A methionine sits on a strand of this target, a DUF6968 family protein from Acinetobacter, in a site that spreads across strands, loops and a helical face. Its partner here is a 93-residue minibinder. Every structure and outcome below is a prediction, with no binding measurement behind it.

The target, possibly one domain of the protein: MENYVATREYELNTDKKITVYLGKPYLFKGDYRCDLEIVGFEEKIESYAMGIDSIQAIFLALTKIGTLLYTSEDYKNGKLTLYESSNLDIPYPSSIADLVKK

The starting binder: QKLSESKEEKKRRLLRQTLEDLKEEIDKSDPDSEQSKKMKALIEKLIKSVDEKKATKEDIKSFYEAAKSYAKEKGNRRILAIVFQLHLQVFGN

Folding the sequences together gives this model.
Amino acid sequence: MENYVATREYELNTDKKITVYLGKPYLFKGDYRCDLEIVGFEEKIESYAMGIDSIQAIFLALTKIGTLLYTSEDYKNGKLTLYESSNLDIPYPSSIADLVKK
Amino acid sequence: QKLSESKEEKKRRLLRQTLEDLKEEIDKSDPDSEQSKKMKALIEKLIKSVDEKKATKEDIKSFYEAAKSYAKEKGNRRILAIVFQLHLQVFGN
Repeated sequence: MENYVATREYELNTDKKITVYLGKPYLFKGDYRCDLEIVGFEEKIESYAMGIDSIQAIFLALTKIGTLLYTSEDYKNGKLTLYESSNLDIPYPSSIADLVKK
Repeated sequence: QKLSESKEEKKRRLLRQTLEDLKEEIDKSDPDSEQSKKMKALIEKLIKSVDEKKATKEDIKSFYEAAKSYAKEKGNRRILAIVFQLHLQVFGN
């Protein structure tokens, strides 16, 4: 993603990384759209969220990133960290709170 | 701009879009299984109810539980993420 407004790198194992990108929210068909990208898994993930305003679009996009990270096999297996912590410090749906380690 | 449009109109449009996205993602992953055909039929039924302004929160919650179960059975994280987005849009976190 070339025109992102936010990015973060997560550690994957000792020698790889997962990079997340958050796009600038923009008006799309009358609602706000916020694109997201996750690079470093076996396949690149490109998605988006739509909101009634730009704040909701950002929040939903961040929460979708959180879902995709916390539900990954790499996270389950303890291989995905942020500053060596299992706390990925990103929003996630409350329904997956049981997947979030310690 | 949509400043004169009601919040409820925006919510219906966003819910409709999320349901279309879910159908599209099923088509990319496993379009032909019986579970996928049934799930797409449920999506189309809910879209119709949304368009007719007849969808209740109970209808959407029942759909959410079915869609979550489908996503988990398929092991499809992209679909699961869309299903959670639907829940957040309607019920919050």

The binder's first helix lies along the target's Asp31, Tyr48, Met50 and Ile52. Its fourth helix meets the target's helical face, from Leu60 to Thr71, and the loop around Pro93. Every substitution is in the binder, and each variant is built on, and compared with, the best design so far.

What does p.Lys10Gly + p.Asp21Arg do? It scores below the starting design. Glycine gives up most of the lysine's contact with the target's Ile52. Arg21 hydrogen-bonds to the target's Tyr48, as the aspartate did, but brings a positive charge near the target's Lys64. Lost packing or repulsion could each be responsible.

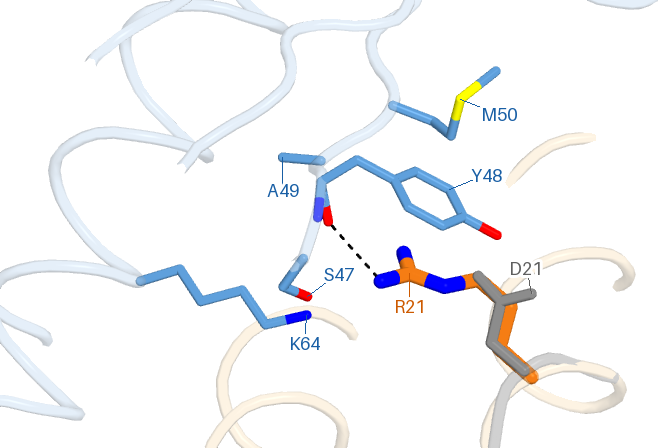
The site of p.Asp21Arg near the target's Tyr48 and Lys64, with the old side chain gray, the new one orange and target residues blue. Each close-up shows one of several predicted models, with close polar atoms joined by dashes; the text goes by what most predictions agree on, which may be fewer bonds.

How do two tyrosines in the first helix, p.Lys7Tyr + p.Gln17Tyr, fare? This variant scores above the start and becomes the best design so far. Both old side chains only grazed the target. Now Tyr7 rests on the target's Ile52, while Tyr17 lies against its Met50 and Asp31 and hydrogen-bonds to the latter. The rings probably help by covering more surface. The binder's Asp21 also gains a salt bridge to the target's Lys64.

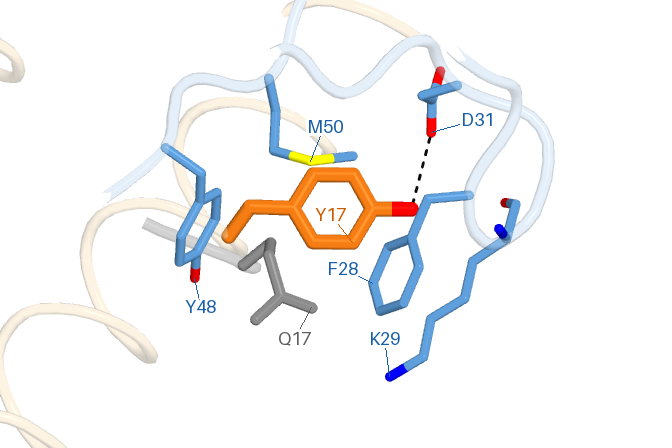
Position 17 in p.Gln17Tyr, with the target's Asp31, Tyr48 and Met50.

And p.Leu14Ile + p.Gln85Phe? The pair lands far below the best design so far. Ile14 keeps the target's Met50, Gly51 and Ile52 but loses Asp31. In the fourth helix, Phe85 leans on the target's Leu60 and Lys64 but cannot make the glutamine's hydrogen bond to the Leu60 backbone.

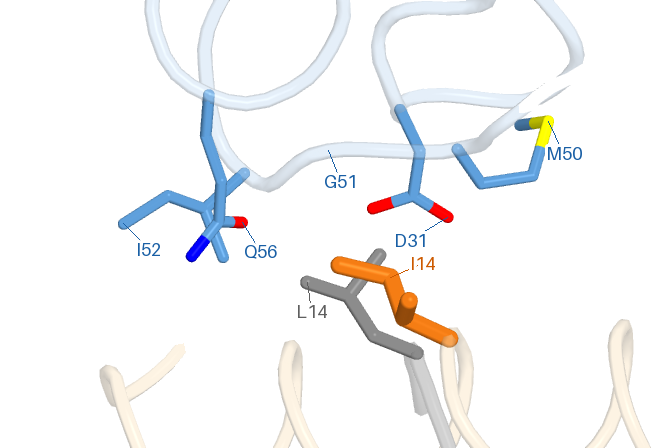
The p.Leu14Ile substitution beside the target's Asp31, Met50, Gly51 and Ile52.

What comes of p.Leu14Lys + p.Tyr17Phe? It scores far below as well. Lys14 finds a hydrogen bond to the target's Gln56 but leaves Asp31 and Ile52, placing a charge on a largely nonpolar patch. Phe17 still packs, but has no hydroxyl to offer the target's Asp31.

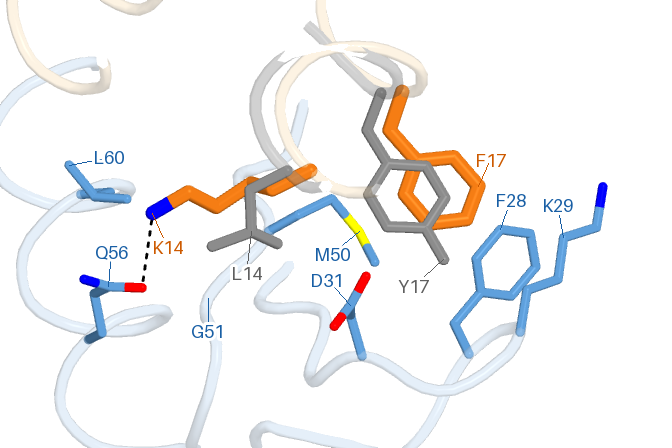
Both p.Leu14Lys and p.Tyr17Phe, with the target's Asp31, Met50 and Gln56.

How about p.Leu14Val + p.Gln85Thr? This one scores above the best design so far and replaces it, keeping both tyrosines. Val14 holds all the leucine's target partners, Asp31, Met50, Gly51 and Ile52, with a shorter side chain. Thr85 packs against the target's Leu60 instead of hydrogen-bonding to its backbone. Compact side chains may let the helices seat more comfortably, though neither substitution is tested alone.

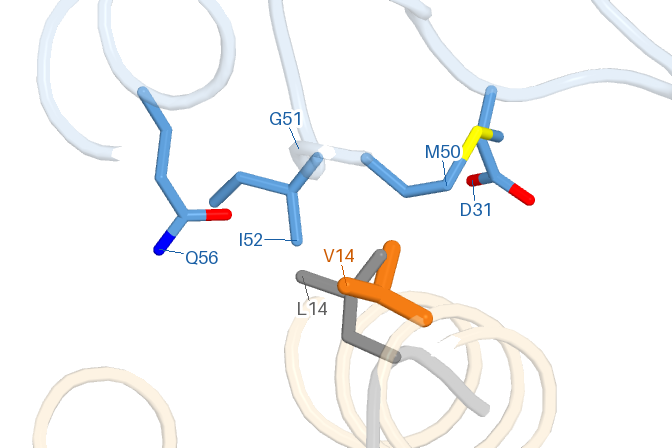
The p.Leu14Val substitution against the target's Asp31, Met50, Gly51 and Ile52.

Where does p.Arg13Tyr + p.Asn93Gln land? Below the new best. Arg13 formed a salt bridge with the target's Asp31, which the tyrosine hardly reaches, and the binder's Lys10 loses its own bridge to that aspartate. At the binder's tail, Gln93 still bonds through its backbone to the target's Ser94, so the lost charge pairs are the likelier cause.

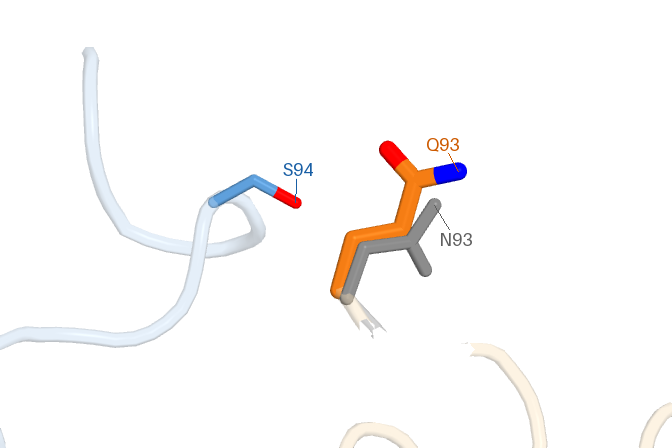
The p.Asn93Gln substitution next to the target's Ser94.

What happens with p.Asp21Leu + p.Gln89Glu? The variant scores below the best design so far. Leu21 stays against the target's Tyr48 but cannot pair with Lys64. Glu89 touches the target's Leu60 as the glutamine did, now setting a charge beside a hydrophobic side chain. Either could be a cost.

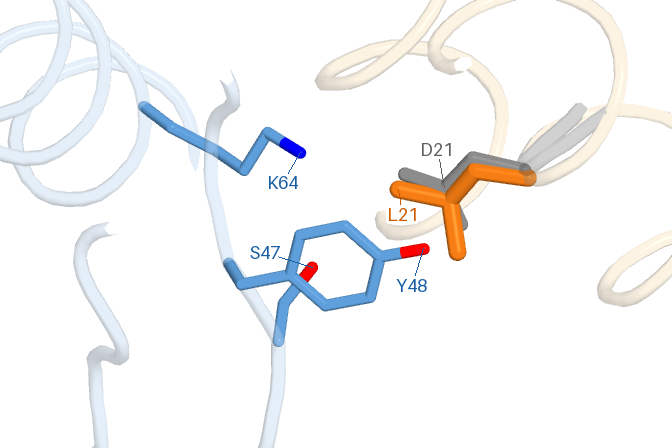
Position 21 in p.Asp21Leu, with the target's Tyr48 and Lys64.

What is the effect of p.Lys11Arg + p.Ala81Gln? It scores far below. Position 11 only brushes the target's Ile52 either way. Gln81 keeps the alanine's contacts with the target's Lys64, Thr67 and Leu68 and adds a hydrogen bond to Ser47. Yet the binder's Val14 loses the target's Asp31 and Met50, hinting that the extra bulk shifts the binder.

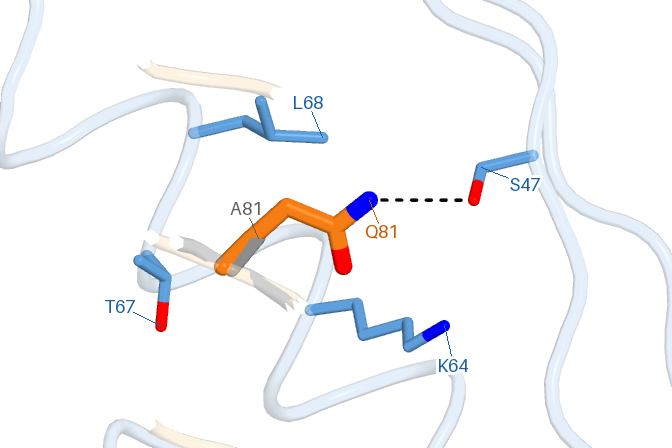
The p.Ala81Gln substitution among the target's Ser47, Lys64, Thr67 and Leu68.

How does p.Arg13His + p.Tyr64Phe compare? It comes in below the best design so far. Histidine, usually neutral, turns the salt bridge with the target's Asp31 into a hydrogen bond. In the binder's third helix, Phe64 lacks the hydroxyl that reached the target's Ser95 and makes no lasting contact.

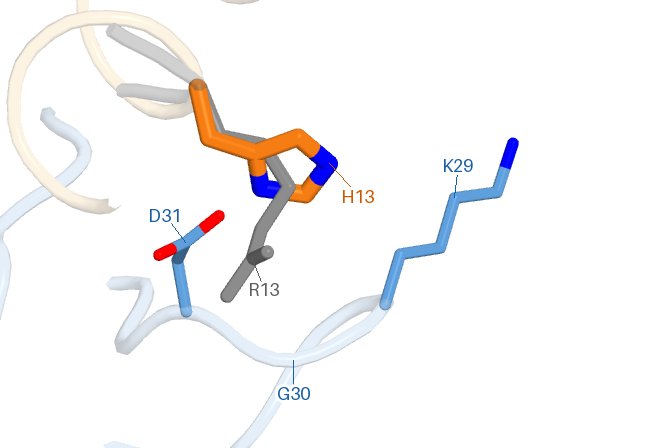
Position 13 in p.Arg13His, by the target's Lys29, Gly30 and Asp31.

What about p.Ile82Leu + p.Asn93Ile? This variant scores far below. Position 82 remains at the fringe of the target's Lys64, while Ile93 lets go of the target's Ser94. The binder's Asp21 also loses its salt bridge, so the damage may extend beyond the tail.

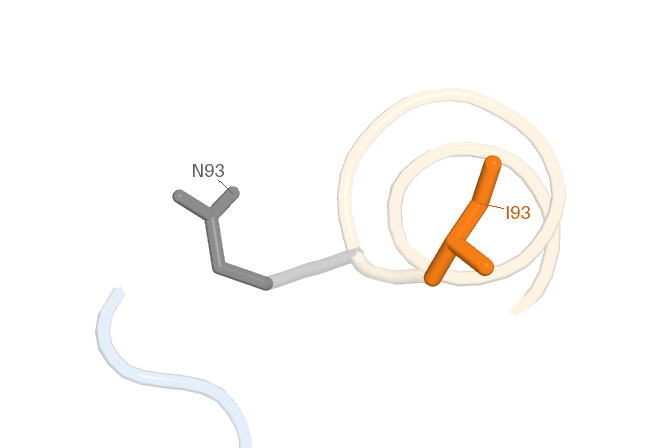
The p.Asn93Ile substitution, with the old binder laid onto the new pose and no target residue close enough to draw.

How is p.Arg13Val + p.Ile82Lys received? It too falls far below the best design so far. Val13 touches the target's Asp31 without balancing its charge, and Lys82 sits close to the target's Lys64. One attraction is removed and a likely repulsion added.

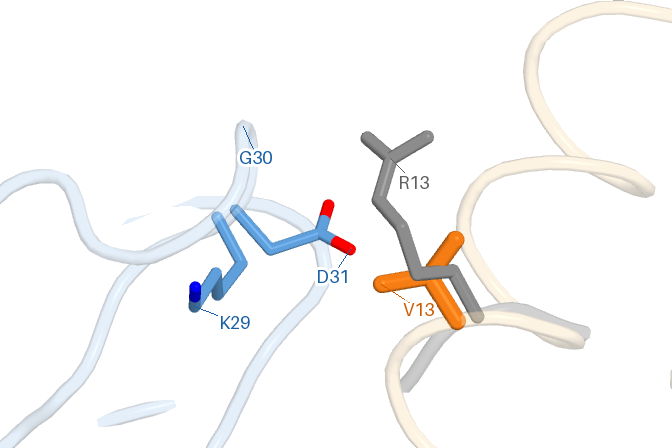
The p.Arg13Val substitution near the target's Lys29, Gly30 and Asp31.

What follows from p.Asp21Ser + p.Phe84Trp? The result is far below. Ser21 gives up the salt bridge to the target's Lys64 and nearly all contact with Tyr48. Trp84 keeps the phenylalanine's target partners, Thr67, Pro93, Ser95 and Ile96, and adds Thr71. That wider reach either fails to compensate or is itself a burden.

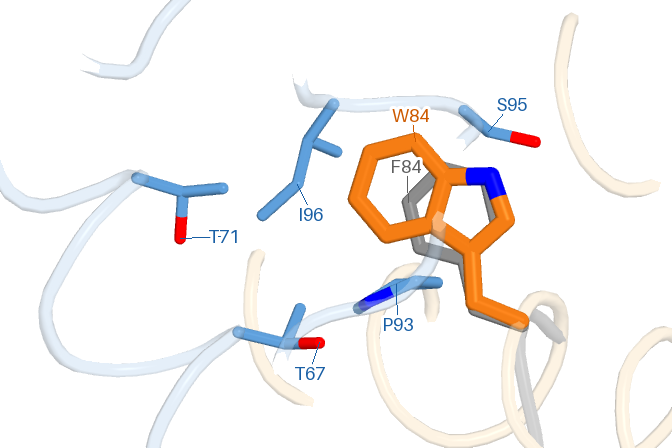
Position 84 in p.Phe84Trp, with the target's Thr67, Thr71, Pro93, Ser95 and Ile96.

And if the substitutions are p.Val14Trp + p.Asn93Ser? The variant scores far below the best design so far. Despite its size, Trp14 touches less of the target, retaining Met50 and Gly51 but losing Asp31 and Ile52. Ser93 preserves the backbone bond to the target's Ser94, which points to a poor fit for the tryptophan.

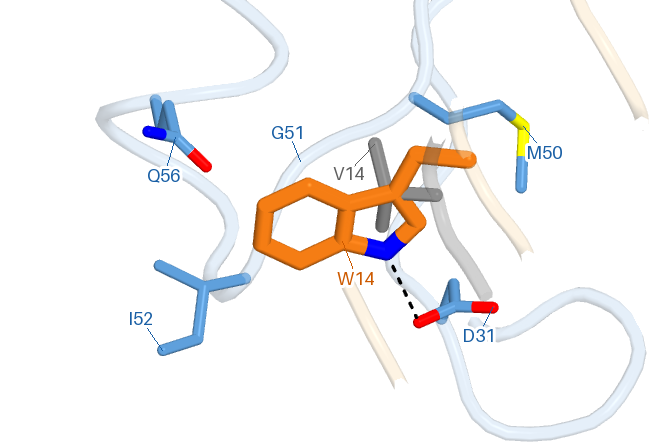
The p.Val14Trp substitution with the target's Asp31, Met50, Gly51 and Ile52.

What does p.Arg13His + p.Thr85Trp bring? It scores far below, and the prediction settles on no reliable binding arrangement, so new contacts cannot be read. His13 did not have that effect earlier, which suggests that tryptophan is too large for the threonine's place against the target's Leu60.

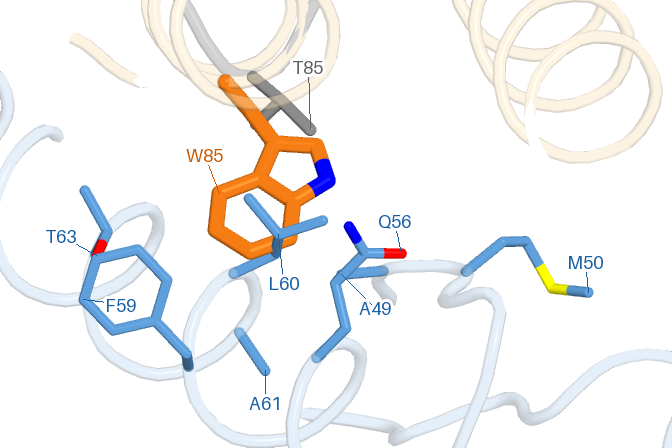
The p.Thr85Trp variant laid onto the earlier design's pose, near the target's Gln56, Phe59, Leu60 and Thr63.

How does p.Ile82Leu + p.Gln89Met turn out? Far below the best design so far. Leu82 still skims the target's Lys64 and Met89 still meets its Leu60, so the local contacts explain little. As in the other Leu82 variant, the binder's Asp21 loses its salt bridge, a possible indirect cost.

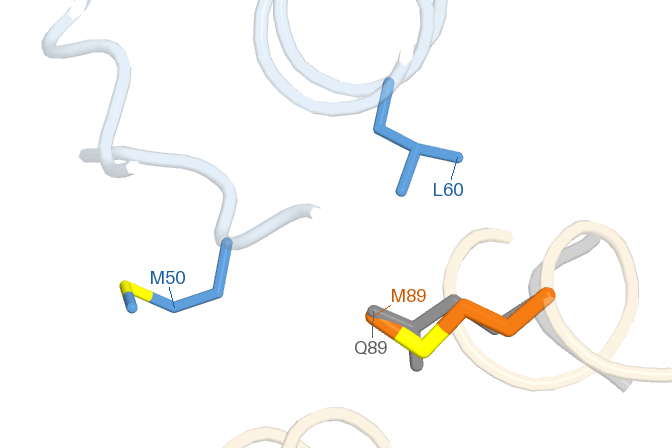
The p.Gln89Met substitution beside the target's Met50 and Leu60.

What of p.Ala81Leu + p.Phe84Trp, a turn apart on the fourth helix? Together they score far below. Leu81 meets the same target residues as the alanine, while Trp84 gains the target's Thr71 but loses Pro93 and Ser95. The binder's Asp21 parts from the target's Tyr48 and Lys64, as though the added volume props the binder away.

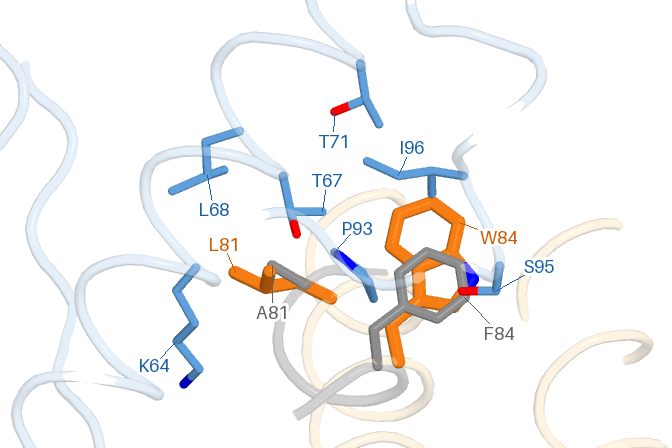
Both p.Ala81Leu and p.Phe84Trp, with the target's Lys64, Thr67, Leu68, Thr71 and Ile96.

Where does p.Arg13Ala + p.Phe84Trp stand? Again, far below the best design so far. Alanine cannot bridge to the target's Asp31, and Trp84 exchanges the target's Ser95 for Thr71. Tryptophan here has fared badly with each partner, though each partner could be harmful too.

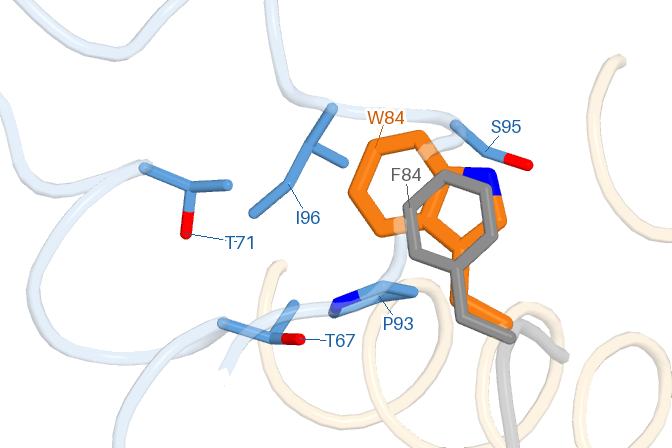
The p.Phe84Trp substitution among the target's Thr67, Thr71, Pro93 and Ile96.

What does p.Ser4Asn + p.Phe84Gly do? It scores above the best design so far and takes its place. Position 4 makes no lasting target contact before or after. Gly84 surrenders the ring's packing and only skirts the target's Pro93 and Ser95. Elsewhere, the binder's Tyr17 regains its hydrogen bond to the target's Asp31, and the binder's Tyr64 packs on Ser95 instead of hydrogen-bonding to it. Removing the ring may relieve crowding, but the contacts do not establish that.

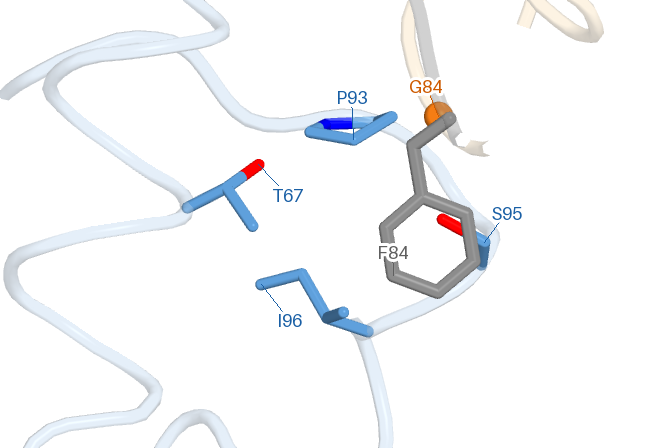
Position 84 in p.Phe84Gly, with the target's Thr67, Pro93, Ser95 and Ile96.

That variant is the overall best, scoring far above the start with a confidently predicted interface. It carries p.Ser4Asn + p.Lys7Tyr + p.Leu14Val + p.Gln17Tyr + p.Phe84Gly + p.Gln85Thr.

Its sequence: QKLNESYEEKKRRVLRYTLEDLKEEIDKSDPDSEQSKKMKALIEKLIKSVDEKKATKEDIKSFYEAAKSYAKEKGNRRILAIVGTLHLQVFGN

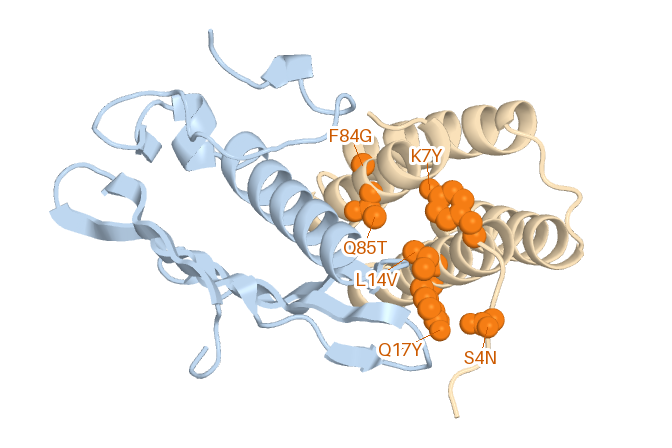
The whole final complex, with the target pale blue, the binder pale orange and side chains that differ from the start as orange spheres.

So what does this target want? Substitutions came in pairs, so each lesson is an inference. On the binder's first helix, the predictions favor tyrosines at 7 and 17 and a compact valine at 14, covering the target's Met50 and Ile52. They also favor matched charges: Lys10 and Arg13 facing the target's Asp31, and Asp21 facing its Lys64. Every variant replacing Arg13 or Asp21 scores below its parent.

On the fourth helix, they favor small side chains, Ala81, Gly84 and Thr85, with the unchanged Arg77 and Leu88 gripping the target's helical face and the tail holding its Ser94. They argue against positive charge near the target's Lys64, anything larger than alanine at binder position 81, tryptophan at 14 or 84, and aromatic rings at 85.